A cysteine at the end of a short CPXCG-type loop was the most distinctive residue of the site, lying beside strands that mix acidic and hydrophobic side chains. It belonged to the target, a CPXCG motif-containing cysteine-rich protein from Gammaproteobacteria, against which a helical minibinder of 94 residues was varied. All structures and effects described here were model-based predictions, and none was tested experimentally.

Target sequence: MSALPEHIIHCPYCNETNEILIEFSEEGETQDYIEDCQVCCQPIHIIVQMDGRGQMEVIAQGEDEV

Starting binder: SSSKKLRKYKRLLRKEFRRRHRRIKRMKAKIAAAAKKSKKLEKKLKKRLKKLIKRSKKQLFKILKLMLKHLKKGERREFRRMFNRQMRRYFFNQ

The two are predicted to dock like this:
């Protein structure tokens, strides 16, 4: 049964918490998009990917990070 | 009447709309404060608000597509109607 779990991230600019609804991707597919911080309103780059063990990984970084 | 998954997705979707509405309200408050101090800052924040609204809509449509994939065919029409009502409620004059 699929779910869209809420995930807590920290804004890389202001360190305030943000709750995001995680996009499920097909196994092995990386998703990336921009979420605007609910406090400072700066754009957060969100990367959601599956590692080689099927575990979901969520990364939150600033726009100028690679 | 409704399946357990349909009820869960409706709840999550309503919560997501409220979160994005709150974010827009906060940005509008920042713009109002900036209007008292600097036209340059006000203009910059208005551009950010336009991008924030556009991204919010884009993400909401992505979430809709994802949720529809997990719903039964007979439930999809009802769910789309709810989504459209929420879009009108929160984004009609944005």
């Amino acid at each position: 049964m699929s779910a869209l779990p809420e995930h807590i991230i920290h804004c890389p600019y202001c360190n305030e918490t943000n709750e995001i609804l995680i996009e499920f991707s097909e196994e092995g597919e990386t998703q990336d998009y921009i979420e605007d911080c609910q406090v400072c309103c700066q754009p957060i780059h969100i990367i959601v990917q599956m590692d080689g063990r099927g575990q979901m990984e969520v990364i939150a970084q600033g726009e100028d990070e690679v | 009447s409704s399946s357990k998954k349909l009820r869960k997705y409706k709840r999550l979707l309503r919560k997501e709309f409220r979160r994005r509405h709150r974010r827009i309200k906060r940005m509008k408050a920042k713009i109002a404060a900036a209007a008292k101090k600097s036209k340059k800052l006000e203009k910059k924040l208005k551009k950010r608000l336009k991008k924030l609204i556009k991204r919010s809509k884009k993400q909401l449509f992505k979430i809709l597509k994802l949720m529809l994939k997990h719903l039964k065919k007979g439930e999809r029409r009802e769910f789309r109607r709810m989504f459209n009502r929420q879009m009108r409620r929160y984004f009609f004059n944005q």

In the starting model, the binder's first helix laid basic side chains against target E6, E19 and E35 and reached the loop bearing C40 and C41. Its second helix ran from target D36 past Y33 and L21 to L4. Each round made one or more swaps in the reference, the best design up to that point.

In round 1, taking on M27I+R55Y+K62A was predicted to impair engagement with the target severely. Binder M27 had rested on target C41, binder R55 had lain against I34 while pairing with D36, and binder K62 had only grazed Y33. The variant could not be placed reliably. Losing the salt bridge was a plausible cost, but no swap could be singled out.

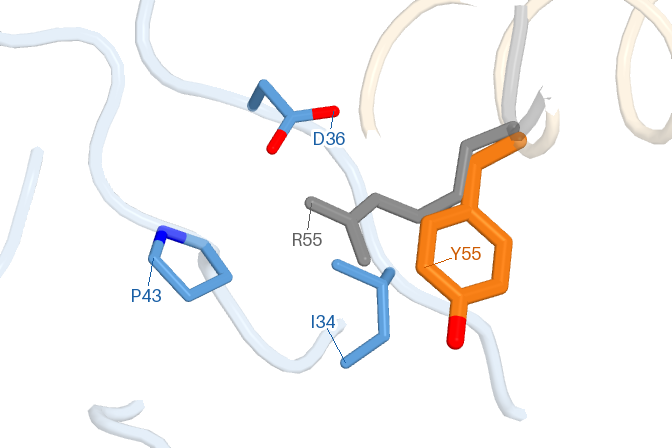
R55Y near target I34, D36 and P43, with the variant laid onto the earlier pose, the old side chain gray, the new one orange and target residues blue. Here and below, any dashes link polar atoms that lie close in one sampled model; the description keeps to bonds found in a majority of the models.

What L66I did in round 2 was to raise predicted affinity, and the variant became the reference. Isoleucine in the second helix touched target L4 and E23, as leucine had, while binder R23 lost its salt bridge to E35. The contacts did not explain the gain, though the β-branched shape may have fitted better.

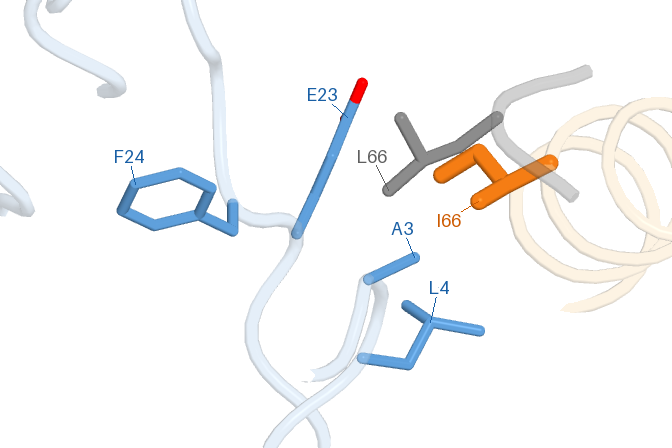
L66I beside target A3, L4, E23 and F24.

Round 3 flagged K15Y+K30N+M67V for a large predicted loss of affinity. In the reference, binder K15 paired with target E6 and E19, binder K30 lay over C40 and C41, and binder M67 met L4. The swaps removed two positive charges and shortened a hydrophobic side chain, and no dependable pose remained to show which mattered.

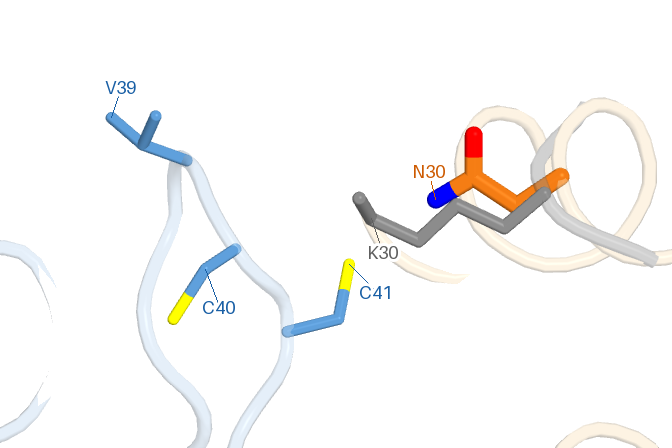
K30N beside target V39, C40 and C41.

With I66K, in round 4, the binder was expected to engage less well. Lysine still reached target L4 and E23, and binder R23 regained its bridge to E35. No salt bridge appeared between the lysine and target E23, so the swap may have put a charge beside a hydrophobic residue without compensation.

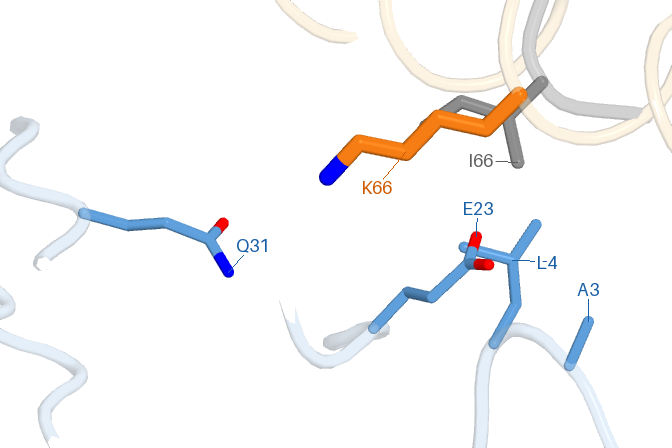
I66K beside target A3, L4, E23 and Q31.

The effect of K15F+R20M+R23E in round 5 was to lower computed affinity sharply. Binder K15 had paired with target E6 and E19, binder R20 with E35, and binder R23 had hydrogen-bonded to the backbone of D36. The variant's placement was uncertain. Removing three positive charges and adding a negative one probably made the first helix a poor match for this acidic surface.

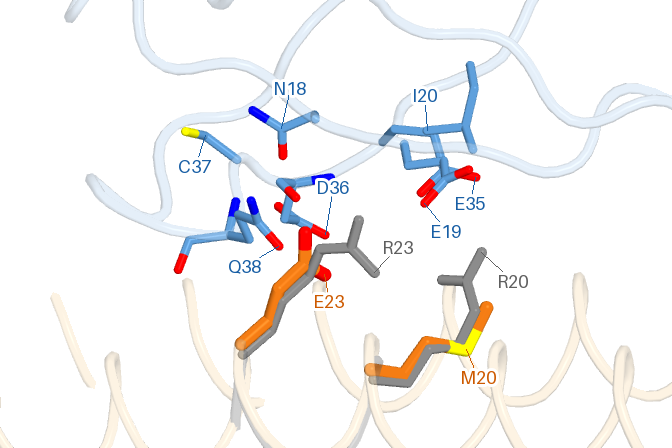
R23E and R20M, laid onto the earlier pose, near target E19, E35, D36 and Q38.

Round 6 marked Q59R as a predicted gain in affinity, and the swap was carried forward. Glutamine in the second helix had merely brushed target Y33 and E35. Arginine lay against Y33 and hydrogen-bonded both to it and to the backbone of target L21, suggesting that its reach and hydrogen-bond donors suited the spot. Binder R23 also gained a hydrogen bond to target N18, and binder I63 a contact with L4.

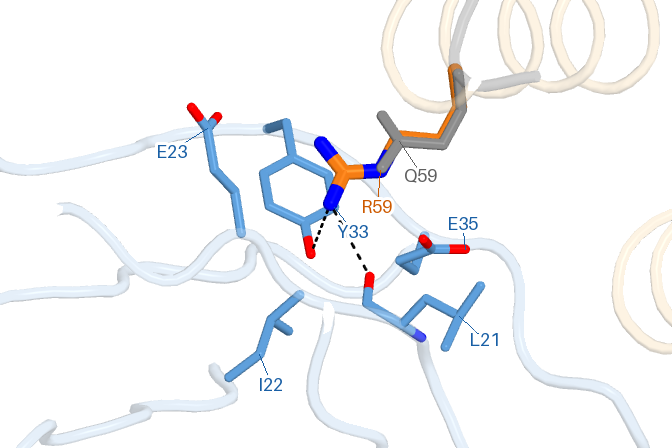
Q59R among target L21, I22, E23, Y33 and E35.

Once the binder took on R23Y in round 7, its modelled engagement was greatly impaired. Tyrosine kept the contact with target Q38 but gave up arginine's hydrogen bonds to N18 and the D36 backbone. Binder R48 also lost a hydrogen bond to the backbone of target C41, and binder I63 left L21. The rigid ring may have been hard to accommodate there.

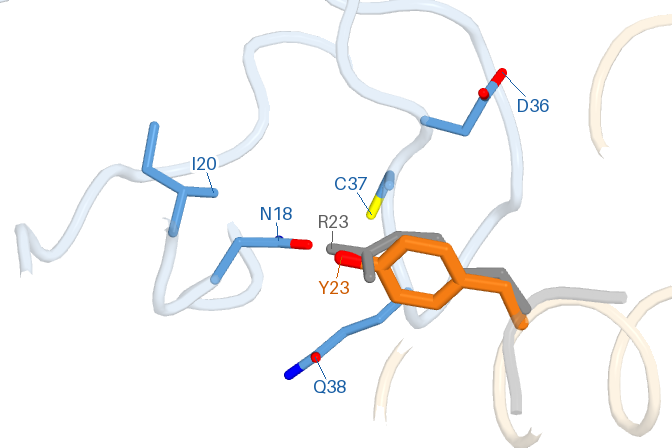
R23Y near target N18, I20, D36, C37 and Q38.

What R26Y did in round 8 was to leave predicted affinity about unchanged, so the reference stood. Arginine's hydrogen bond to the backbone of target Q38 gave way to tyrosine packing against C40 and C41, while binder R19 and R23 rearranged their contacts. The gains and losses apparently offset one another.

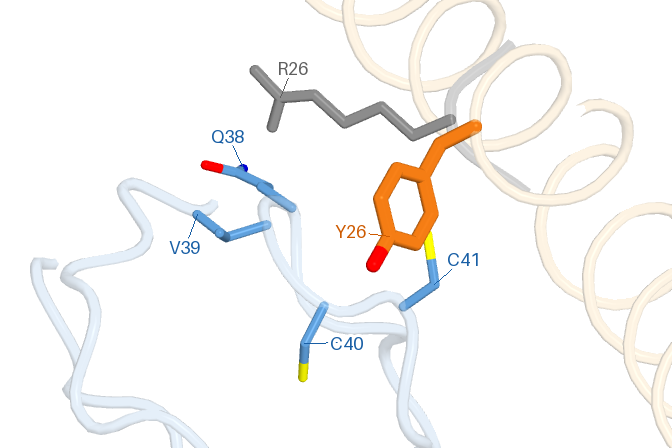
R26Y beside target Q38, V39, C40 and C41.

Round 9 flagged R59W for a steep fall in predicted affinity. Tryptophan spread over target P5, L21, I22 and E23 but made neither of arginine's hydrogen bonds. The pose shifted, separating binder R23 and L52 from target D36 and binder R48 from C41. Broader local packing seemed to come at the expense of the fit elsewhere.

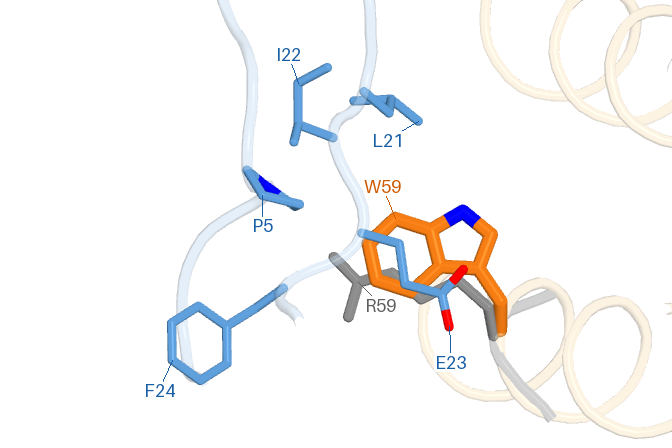
R59W near target P5, L21, I22, E23 and F24, with the old binder laid onto the new pose.

Given M67I in round 10, the binder was expected to engage far more weakly. Methionine had rested on target L4, and the variant had no reliable pose. Reaching that leucine may have required a long, flexible side chain, even though isoleucine had helped at the adjacent position.

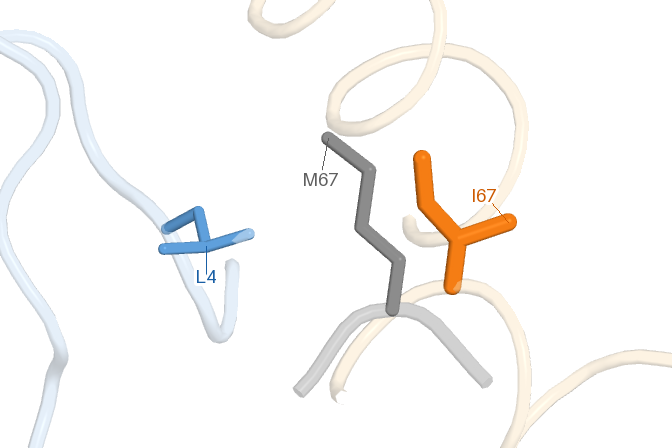
M67I near target L4, with the variant laid onto the earlier pose.

The effect of E16W in round 11 was a large drop in computed affinity. Binder E16 had touched target L21 while sitting near the like charge of E35, yet replacing it left the binder without a well-defined placement. Tryptophan's bulk may have cost more than any relief from repulsion could return.

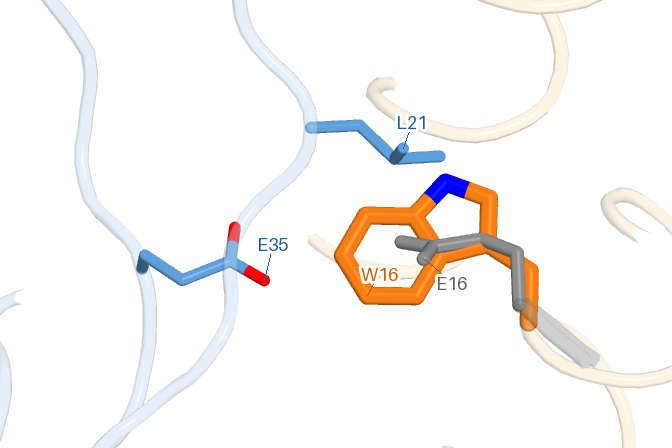
E16W beside target L21 and E35.

Round 12 marked H70K as a large predicted loss of affinity. Histidine had lain against target A3, whereas lysine paired with target E23 and hydrogen-bonded to the F24 backbone. Binder K62 switched from target E23 to E29, and binder R59 exchanged its hydrogen bond to Y33 for one to Q31. The new charge may have competed for a partner already in use.

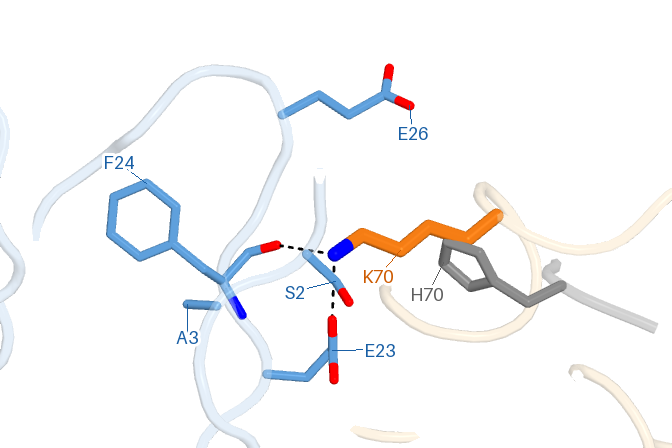
H70K near target S2, A3, E23, F24 and E26.

When the binder took on L6F+R23K+L52M in round 13, its predicted engagement was enhanced, and all three swaps entered the reference. Binder K23 kept arginine's contacts with target D36 and Q38 and traded the bond to N18 for a salt bridge with E35. Binder M52 retained target D36 and also reached C41, although binder R48 lost its bond there. Position 6 made no lasting target contact before or after. The contribution of each swap remained unresolved.

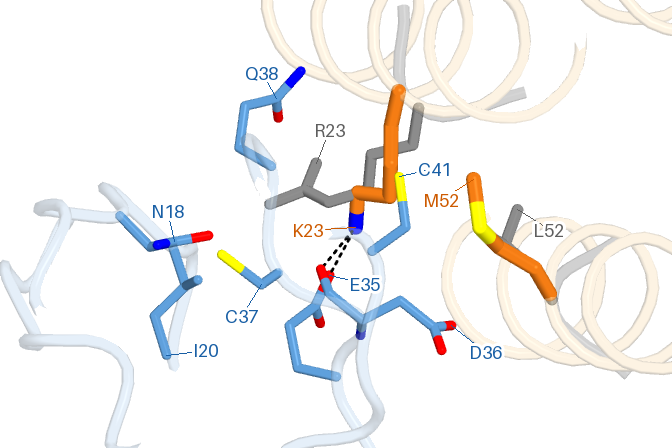
R23K and L52M among target N18, E35, D36, Q38 and C41.

What K62F did in round 14 was to keep computed affinity roughly level, and it was not retained. Phenylalanine leaned on target E23 where lysine had formed a salt bridge, suggesting that the bridge was dispensable or that packing could replace it.

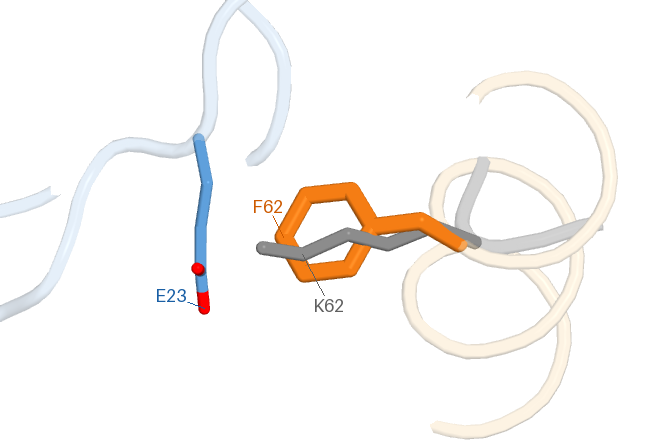
K62F beside target E23.

Round 15 flagged K23A as about neutral for predicted affinity, leaving the reference in place. Alanine touched only target Q38, giving up E35 and D36, while binder R59 picked up a bridge to E35. This tolerance suggested that tyrosine had fared badly at the position because of its bulk more than its lack of charge.

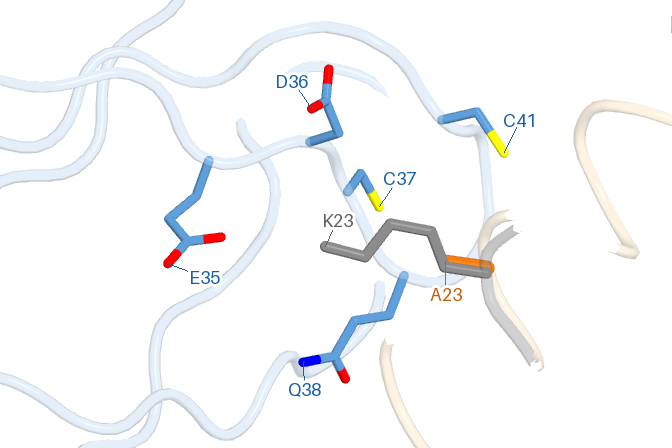
K23A near target E35, D36, C37, Q38 and C41.

With R26I+M52S+I66W, in round 16, modelled engagement was heavily impaired. Binder I26 kept target C41 but lost V39 and the hydrogen bond to the Q38 backbone, and binder S52 hydrogen-bonded to D36 without reaching C41. Binder W66 added contacts with target S2, A3 and F24, while binder H70 lost A3. Crowding by tryptophan and thinner coverage of the cysteine loop were both possible causes.

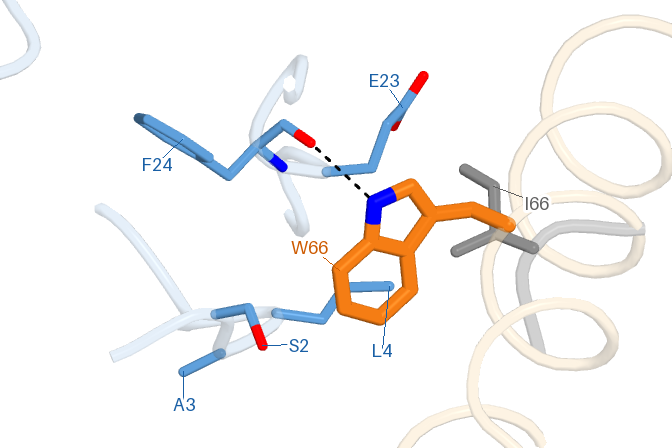
I66W beside target S2, A3, L4, E23 and F24.

The effect of I66M in round 17 was to lower predicted affinity. Methionine met target L4 and E23 as isoleucine had, but binder R59 lost its hydrogen bond to Y33 and binder K62 its bridge to E23. Since leucine, lysine and methionine all trailed isoleucine, its compact branched shape probably mattered beyond hydrophobicity alone.

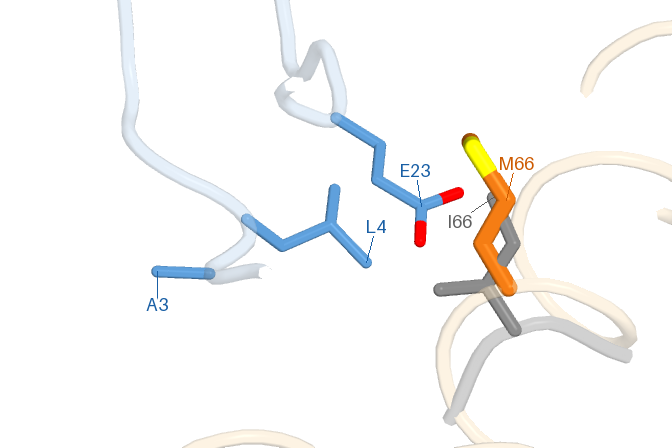
I66M beside target A3, L4 and E23.

The best design overall was the one from round 13, carrying L6F+R23K+L52M+Q59R+L66I. It was predicted to bind far better than the start, and its interface was modelled with confidence.

Final binder: SSSKKFRKYKRLLRKEFRRRHRKIKRMKAKIAAAAKKSKKLEKKLKKRLKKMIKRSKKRLFKILKIMLKHLKKGERREFRRMFNRQMRRYFFNQ

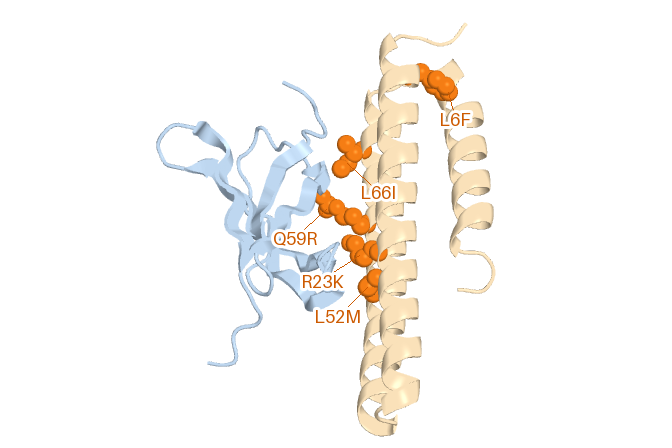
The whole final complex, with the target pale blue, the binder pale orange and the side chains that differ from the start as orange spheres.

Taken together, the predictions favored a basic first helix, with binder K15 and R19 facing target E6 and E19, and binder R20 and K23 facing E35, although position 23 also tolerated alanine. The long side chains of binder R26, M27, K30 and M52 covered the cysteine loop, and tyrosine served about equally at 26. On the second helix, single swaps supported arginine at 59 for hydrogen bonds to target Y33 and the L21 backbone, isoleucine at 66 and methionine at 67 against L4, and histidine at 70 beside A3.

The predictions disfavored the bulky aromatics tried at binder positions 16, 23 and 59, lysine at 66 or 70, isoleucine at 67, and combined swaps that stripped positive charge from the interface. An added salt bridge or a wider contact was not enough in itself, and the models generally preferred side chains that fitted locally while leaving both helices seated on the target.